Interviewer: The target is transcription elongation factor GreA from Flavobacterium johnsoniae: MSKVSYYTADGLKKLKDELEHLKSVMRPKASQDIADARDKGDLSENAEYDAAKEAQGLLEMRIAKLEEVYANARLIDESQLDVSKVLVLSNVKIKNQSNGMEMKYTLVAESEADLKTGKISVTSPIGKGLLGKSVGEIAEITVPNGTLKFEILEITRE

The starting minibinder is: GERERRRRERREFYVEVAIDYVYDLLLELMNLEAGEREKGRKVAEKGVRKIKKLLKLTEEPEHYEELKNLHARFDEQFPLPQ

Co-folded model of the target and the binder:
Amino acid sequence: MSKVSYYTADGLKKLKDELEHLKSVMRPKASQDIADARDKGDLSENAEYDAAKEAQGLLEMRIAKLEEVYANARLIDESQLDVSKVLVLSNVKIKNQSNGMEMKYTLVAESEADLKTGKISVTSPIGKGLLGKSVGEIAEITVPNGTLKFEILEITRE
Amino acid sequence: GERERRRRERREFYVEVAIDYVYDLLLELMNLEAGEREKGRKVAEKGVRKIKKLLKLTEEPEHYEELKNLHARFDEQFPLPQ
């Protein structure tokens, strides 16, 4: 059973561009790297062959994930997005109060979470802590090793 | 020469793809609840160990900086003893 994923037009374009890059550039390169490592016949290349095979496996996992997300994607009317509070599909800029590190996240459904593209689940500890907050508020997030405090710096749309 | 350049290129490609996997480990850590401390420690150790291996392999400044950032993000979620 597939879940529907909602995207702005810009967000969907970014997802499609990432997927196209993986399929048209990265996938052929992974295949070529395996072939190059094998064809040399050099014993010093065994670690490179193993690494090339691992890279291929990891790459195919990411492609499969993004293909599923893209297949279930639907556009949402950006004019209806509210940016006064953190909601699903909000882009949120936050600042860690302990170390000053700034991060940007998009809050999404759990099945759509993908940290490399900045997408975190609304059901995760950080997602729950950010939901409903306004710019200037401090979100307190309980994680396995303690409590994190983030200030909401900015709320925008994709 | 040419052989060493190709080996470096394959090594950096592996680093690039493995960084995606490190992001997946960080996401796993960020999804854990407060009561999952032991699992959090194990995931954090796995991620940091992979980051340290990749830092030793990479010669690309861009990959190096991204890995340093990822290391800081793991430390934010679950600091480990030095």
């Amino acid at each position: 059973m597939s879940k529907v994923s909602y995207y702005t037009a810009d967000g969907l374009k970014k997802l499609k561009d990432e997927l196209e890059h993986l399929k048209s550039v990265m996938r052929p390169k992974a295949s070529q790297d395996i072939a190059d490592a094998r064809d040399k016949g050099d014993l010093s290349e065994n670690a490179e062959y193993d690494a090339a095979k691992e890279a291929q496996g990891l790459l195919e996992m990411r492609i499969a994930k993004l293909e599923e997300v893209y297949a279930n994607a639907r556009l949402i009317d950006e004019s209806q997005l509210d940016v006064s509070k953190v909601l699903v599909l909000s882009n949120v800029k936050i600042k860690n109060q302990s170390n000053g590190m700034e991060m940007k996240y998009t809050l999404v459904a759990e099945s759509e979470a993908d940290l490399k593209t900045g997408k975190i689940s609304v059901t995760s500890p950080i997602g729950k802590g950010l939901l409903g907050k306004s710019v200037g508020e401090i979100a307190e997030i309980t994680v396995p090793n303690g409590t994190l405090k983030f200030e909401i710096l900015e709320i925008t749309r994709e | 020469g040419e052989r060493e350049r190709r080996r470096r290129e394959r090594r950096e490609f592996y680093v690039e793809v493995a960084i995606d996997y490190v992001y997946d480990l960080l996401l796993e850590l960020m999804n854990l609840e407060a009561g999952e401390r032991e699992k959090g420690r194990k995931v954090a150790e796995k991620g940091v160990r992979k980051i340290k291996k990749l830092l030793k392999l990479t010669e690309e400044p861009e990959h190096y900086e991204e890995l340093k950032n990822l290391h800081a993000r793991f430390d934010e979620q679950f600091p480990l003893p030095q």

Designer: Every structure and effect on binding here is computed, not measured.

Interviewer: What does Q77F do in the binder's third helix?

Designer: It is predicted to boost binding and gives the new running best. Glutamine only grazes the target's Val143 and Leu148, whereas phenylalanine rests against both, probably suiting their nonpolar side chains.

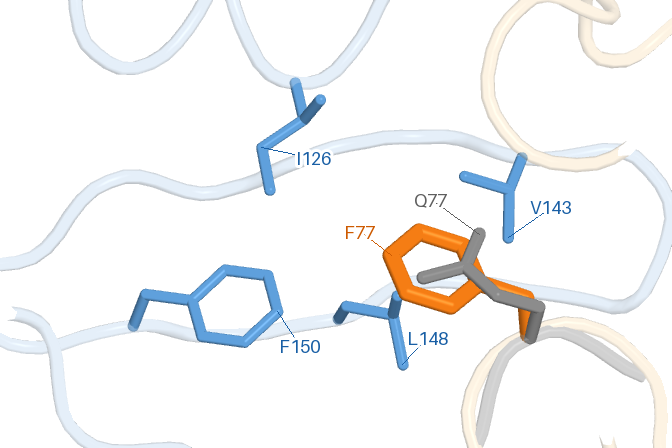
Q77F, old side chain gray and new orange, with target Val143 and Leu148 in blue. Dashes in these pictures mark polar contacts in a single prediction; a bond that most other predictions lack is treated as absent in the text.

Interviewer: And F13L, Y21N and Y23Q, in the first helix?

Designer: That mutant is predicted to bind worse. Position 13 loses the target's Met26, Lys29 and Ala30, position 21 its Leu58, and position 23 its Leu115. The smaller side chains seem unable to replace the rings.

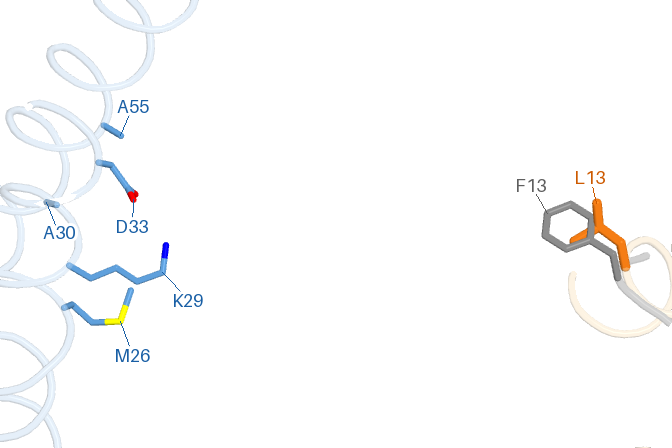
F13L with target Met26, Lys29 and Ala30.

Interviewer: What about R3E, R7K and Y23Q, with E36I in a loop?

Designer: They are predicted to be severely damaging. Binder Arg7 normally forms a salt bridge with target Glu48, but this mutant cannot be placed reliably, so the cause is unclear.

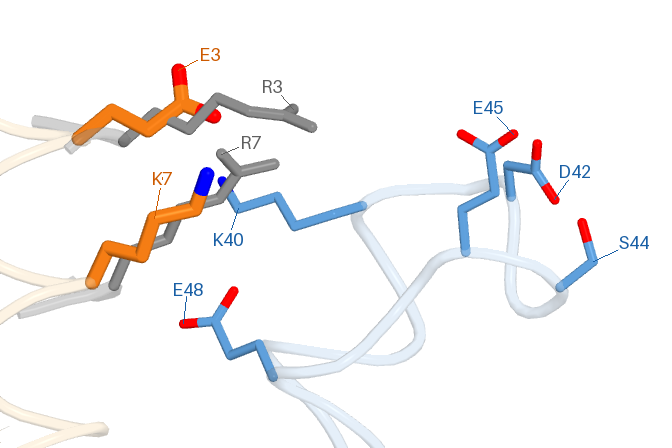
R7K and R3E with target Asp42 and Glu48.

Interviewer: How do F13E, E16Y and A18W fare in the first helix?

Designer: They are predicted to be tolerated, without displacing the running best. Glu13 pairs with target Lys29 but approaches its like-charged Asp33. Tyr16 reaches target Glu18 and Leu22, and Trp18 covers target Glu54 and Leu58, so gains may offset losses.

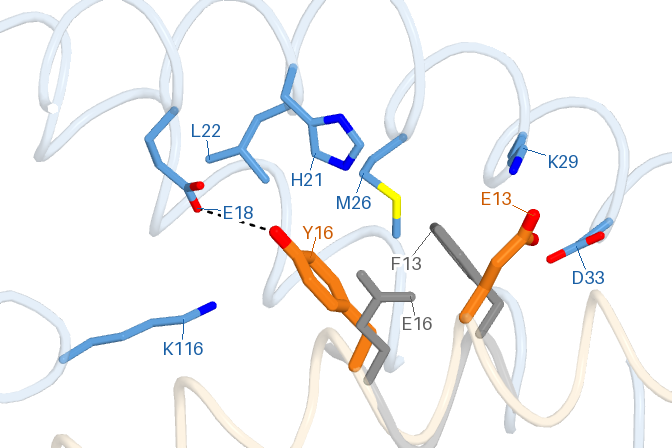
F13E and E16Y with target Glu18, Leu22 and Lys29.

Interviewer: A18V, M30I, R37E and F77W?

Designer: The modelled interface deteriorates. Trp77 touches more of the target, but first-helix Ile30 loses target Tyr105 and Ile126, and second-helix Glu37 lacks arginine's hydrogen bond to target Asn145.

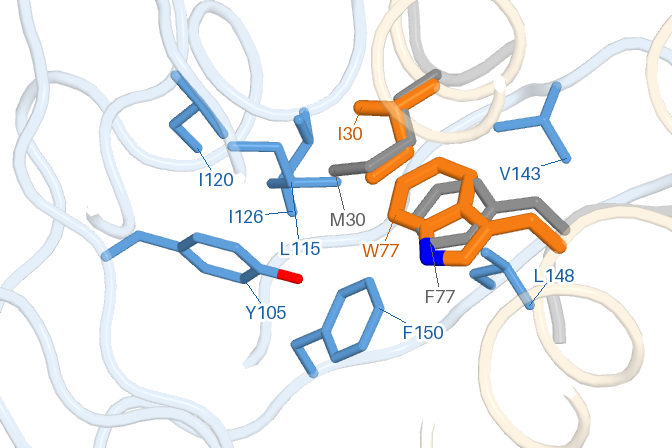
F77W and M30I with target Tyr105, Ile126 and Phe150.

Interviewer: What about A18M and D20T, with A34P in the loop?

Designer: Together they are predicted to stabilize the complex, and all join the running best. Met18 lies against target Glu54 and Leu58, plausibly filling space alanine leaves empty. Thr20 trades salt bridges with target Arg62 and Lys116 for a hydrogen bond to the latter, while Pro34 keeps target Thr142. No mutation can take sole credit.

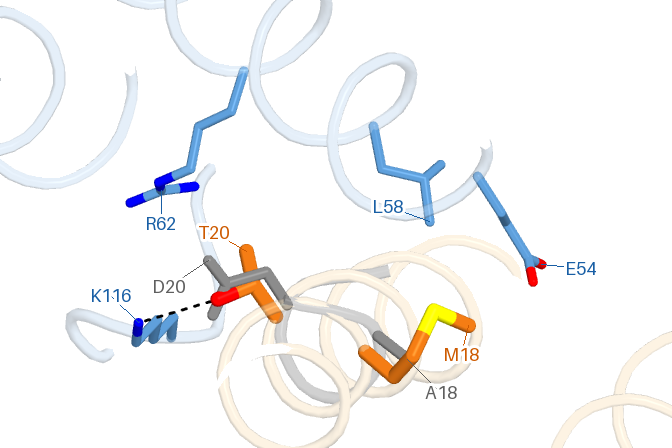
D20T and A18M with target Leu58, Arg62 and Lys116.

Interviewer: E2G, Y64K and E76M?

Designer: Predicted binding is about level, so none is kept. Binder positions 2 and 64 make no lasting contact. In the third helix, Met76 gives up a hydrogen bond to target Asn96 and exchanges target Met101 for Met103 and Leu148.

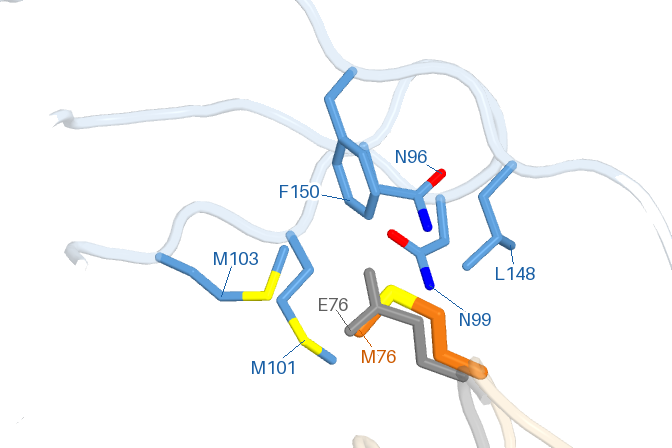
E76M with target Asn96, Met103 and Leu148.

Interviewer: And E76M alongside K56R and E62D?

Designer: These are predicted to be neutral, and the running best stands. Binder positions 56 and 62 lie outside the interface, while Met76 again gains target Met103 but loses the hydrogen bond.

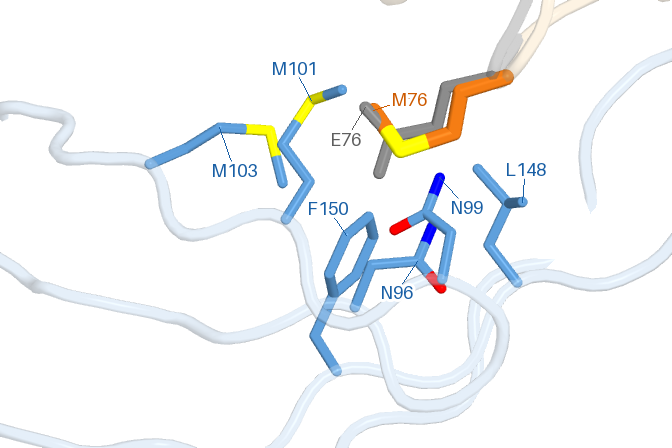
E76M with target Asn96, Met103 and Phe150.

Interviewer: What happens with E16L, P34F, R37Q and F78Q?

Designer: They are predicted to be tolerated, but aren't kept. Leu16 and Phe34 retain their predecessors' partners. Gln78, in the binder's tail, loses target Pro144, while Gln37 settles against it, perhaps compensating.

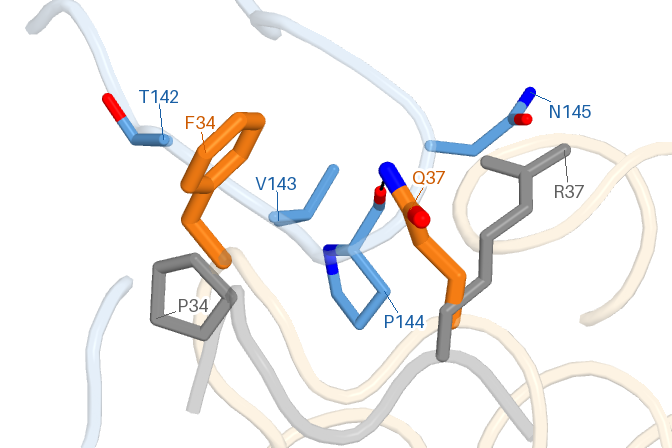
P34F and R37Q with target Thr142 and Pro144.

Interviewer: T20D, R37K and E76M?

Designer: Predicted binding hardly moves, leaving the running best in place. Asp20 recovers its salt bridges, but Lys37 loses hydrogen bonds to target Pro144 and Asn145, and Met76 again trades polar for nonpolar contact.

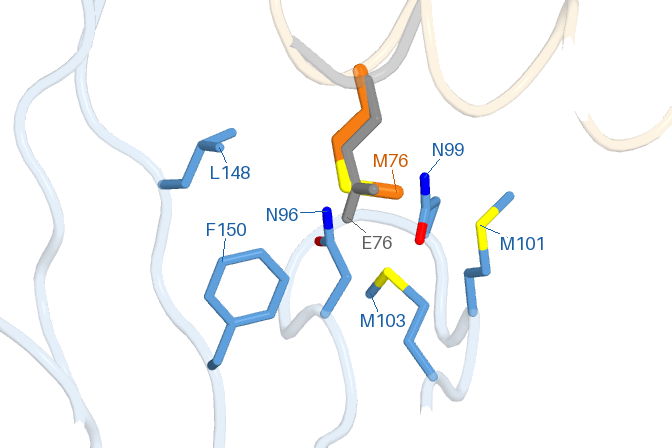
E76M with target Met101, Met103 and Phe150.

Interviewer: How about R10F, F13N, M18Y and L27W, along the first helix?

Designer: The mutant is predicted to bind similarly and is set aside. Phe10 replaces a salt bridge to target Glu48 with packing, while Asn13 swaps packing for a hydrogen bond to target Asp33. Tyr18 hydrogen-bonds to target Glu54, and Trp27 adds target Ile120 and Ser124. These exchanges may balance.

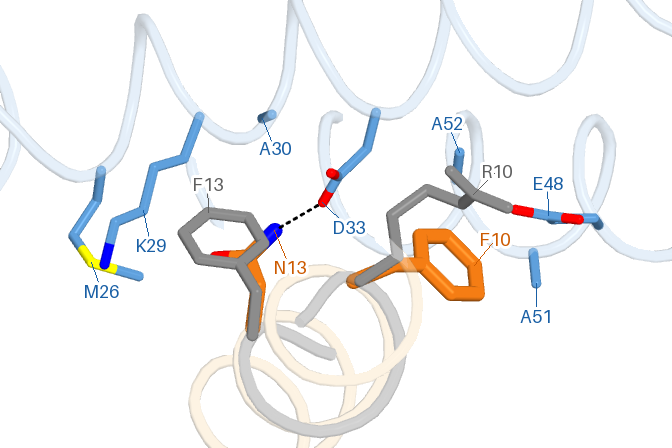
R10F and F13N with target Asp33 and Glu48.

Interviewer: E36V alone?

Designer: It is predicted to diminish binding. Either loop residue only brushes target Pro144, so direct contacts don't explain this, though neighbouring binder Arg37 loses its hydrogen bond to that proline's backbone.

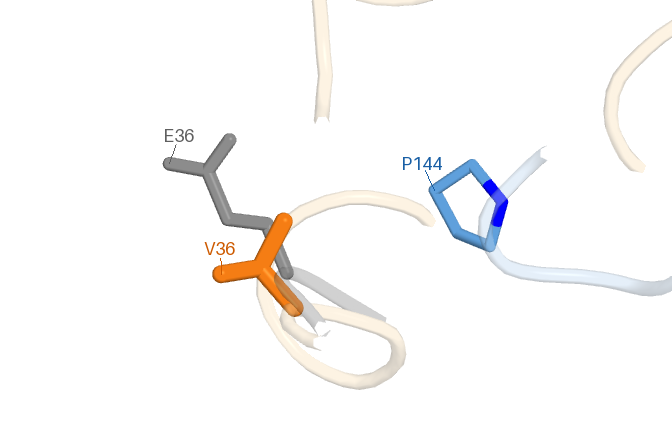
E36V with target Pro144.

Interviewer: And M30I by itself?

Designer: It is predicted to destabilize the complex. Methionine touches target Tyr105, Leu115 and Ile126, whereas isoleucine keeps only Leu115. The shorter, branched side chain probably lacks the reach.

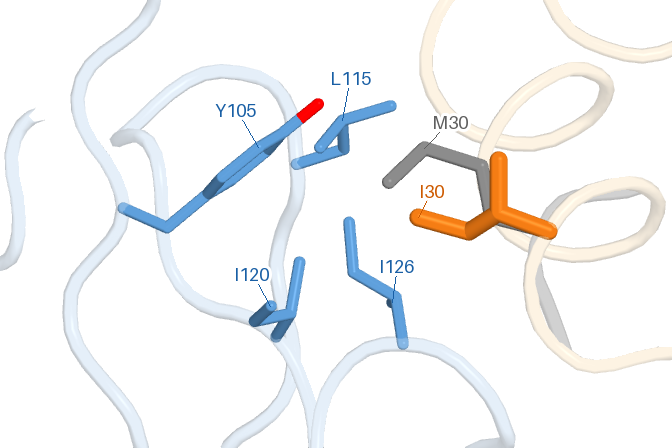
M30I with target Tyr105, Leu115 and Ile126.

Interviewer: Y14F in the first helix, with F78H and P79H in the tail?

Designer: The modelled interface deteriorates sharply. Phe14 lacks the hydroxyl that bonds to target Glu54. His78 makes a backbone hydrogen bond to target Asn145, but no longer lies against it or Pro144. Either loss could contribute.

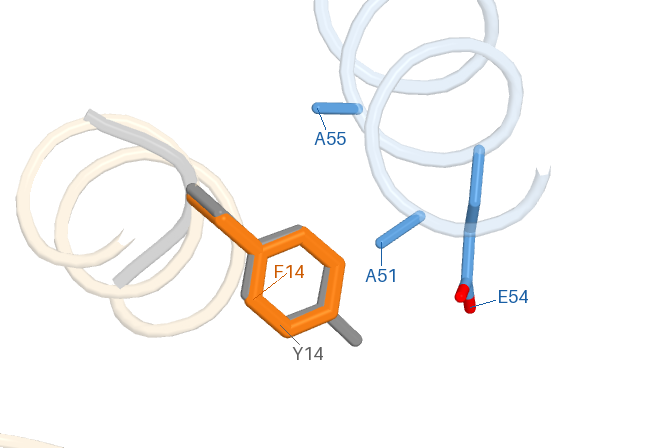
Y14F with target Ala51 and Glu54.

Interviewer: F13Y, E16W, K50N and P79Y?

Designer: Predicted binding is probably worse. Tyr13 and Trp16 stay against target Met26, but second-helix Asn50 loses the salt bridge to target Glu54, and Tyr79 scarcely meets target Asn145.

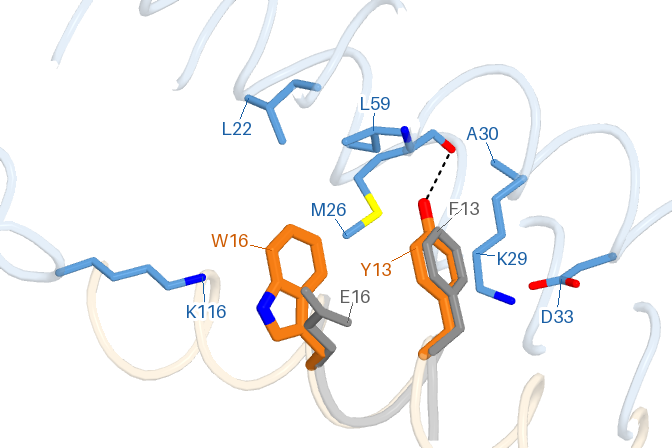
F13Y and E16W with target Met26 and Lys29.

Interviewer: What of R10N, F13E, M30L and N31Y?

Designer: That mutant is predicted to bind far worse. It replaces the binder's well-connected Arg10, Phe13 and Met30, but its placement is too uncertain to interpret new contacts.

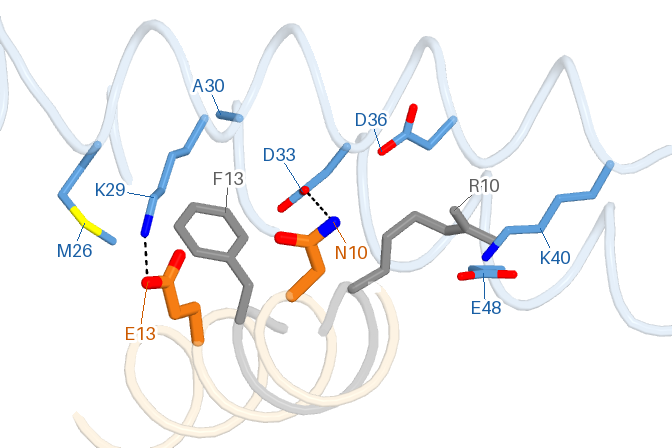
R10N and F13E with target Met26, Asp33 and Glu48.

Interviewer: L25I, Y64K, N69D and E76M?

Designer: They are predicted to be slightly advantageous and enter the running best. Only Met76 touches the target consistently, adding its Met103 while keeping Asn96, Met101 and Phe150. Other mutants carrying E76M come out level, so the gain can't be assigned to it.

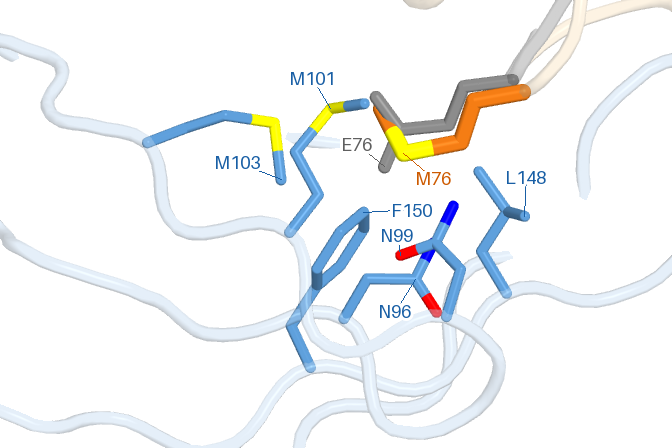
E76M with target Met101, Met103 and Phe150.

Interviewer: And F78L?

Designer: It is predicted to be damaging. Leucine makes a backbone hydrogen bond to target Asn145 but loses the ring's packing against target Pro144 and Asn145. Aromatic faces often suit proline, which may explain the difference.

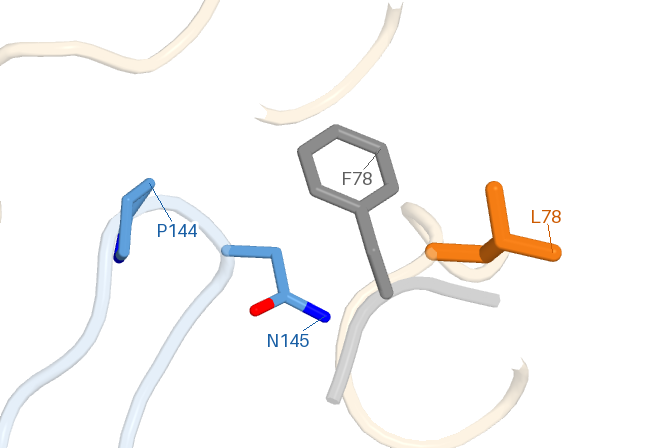
F78L with target Pro144 and Asn145.

Interviewer: Which design is best overall?

Designer: The one carrying A18M, D20T, L25I, A34P, Y64K, N69D, E76M and Q77F. It is predicted to bind far better than the start, with a confidently modelled interface: GERERRRRERREFYVEVMITYVYDILLELMNLEPGEREKGRKVAEKGVRKIKKLLKLTEEPEHKEELKDLHARFDMFFPLPQ

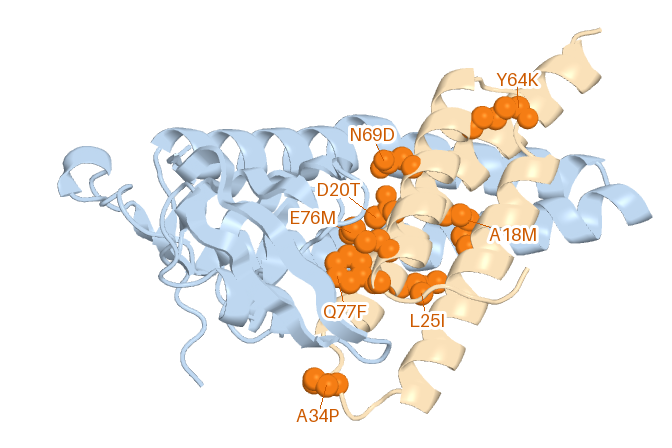
The final complex, target pale blue and binder pale orange, with changed side chains as orange spheres.

Interviewer: What does this target want from a binder?

Designer: The predictions favor phenylalanine at binder position 77 against target Val143 and Leu148, another at 78 against target Pro144, and a long, flexible methionine at 30 reaching target Tyr105 and Ile126. Single mutations support each choice.

Evidence from combinations is less certain. It points to the binder's Arg7 and Arg10 near target Glu48, its Tyr14 bonding to target Glu54, rings at binder positions 13, 21 and 23, and a side chain at 18 long enough to reach target Leu58. Binder position 76 accepts glutamate or methionine.

The predictions argue against isoleucine at binder position 30, valine at 36, leucine at 78, and stripping several first-helix rings at once.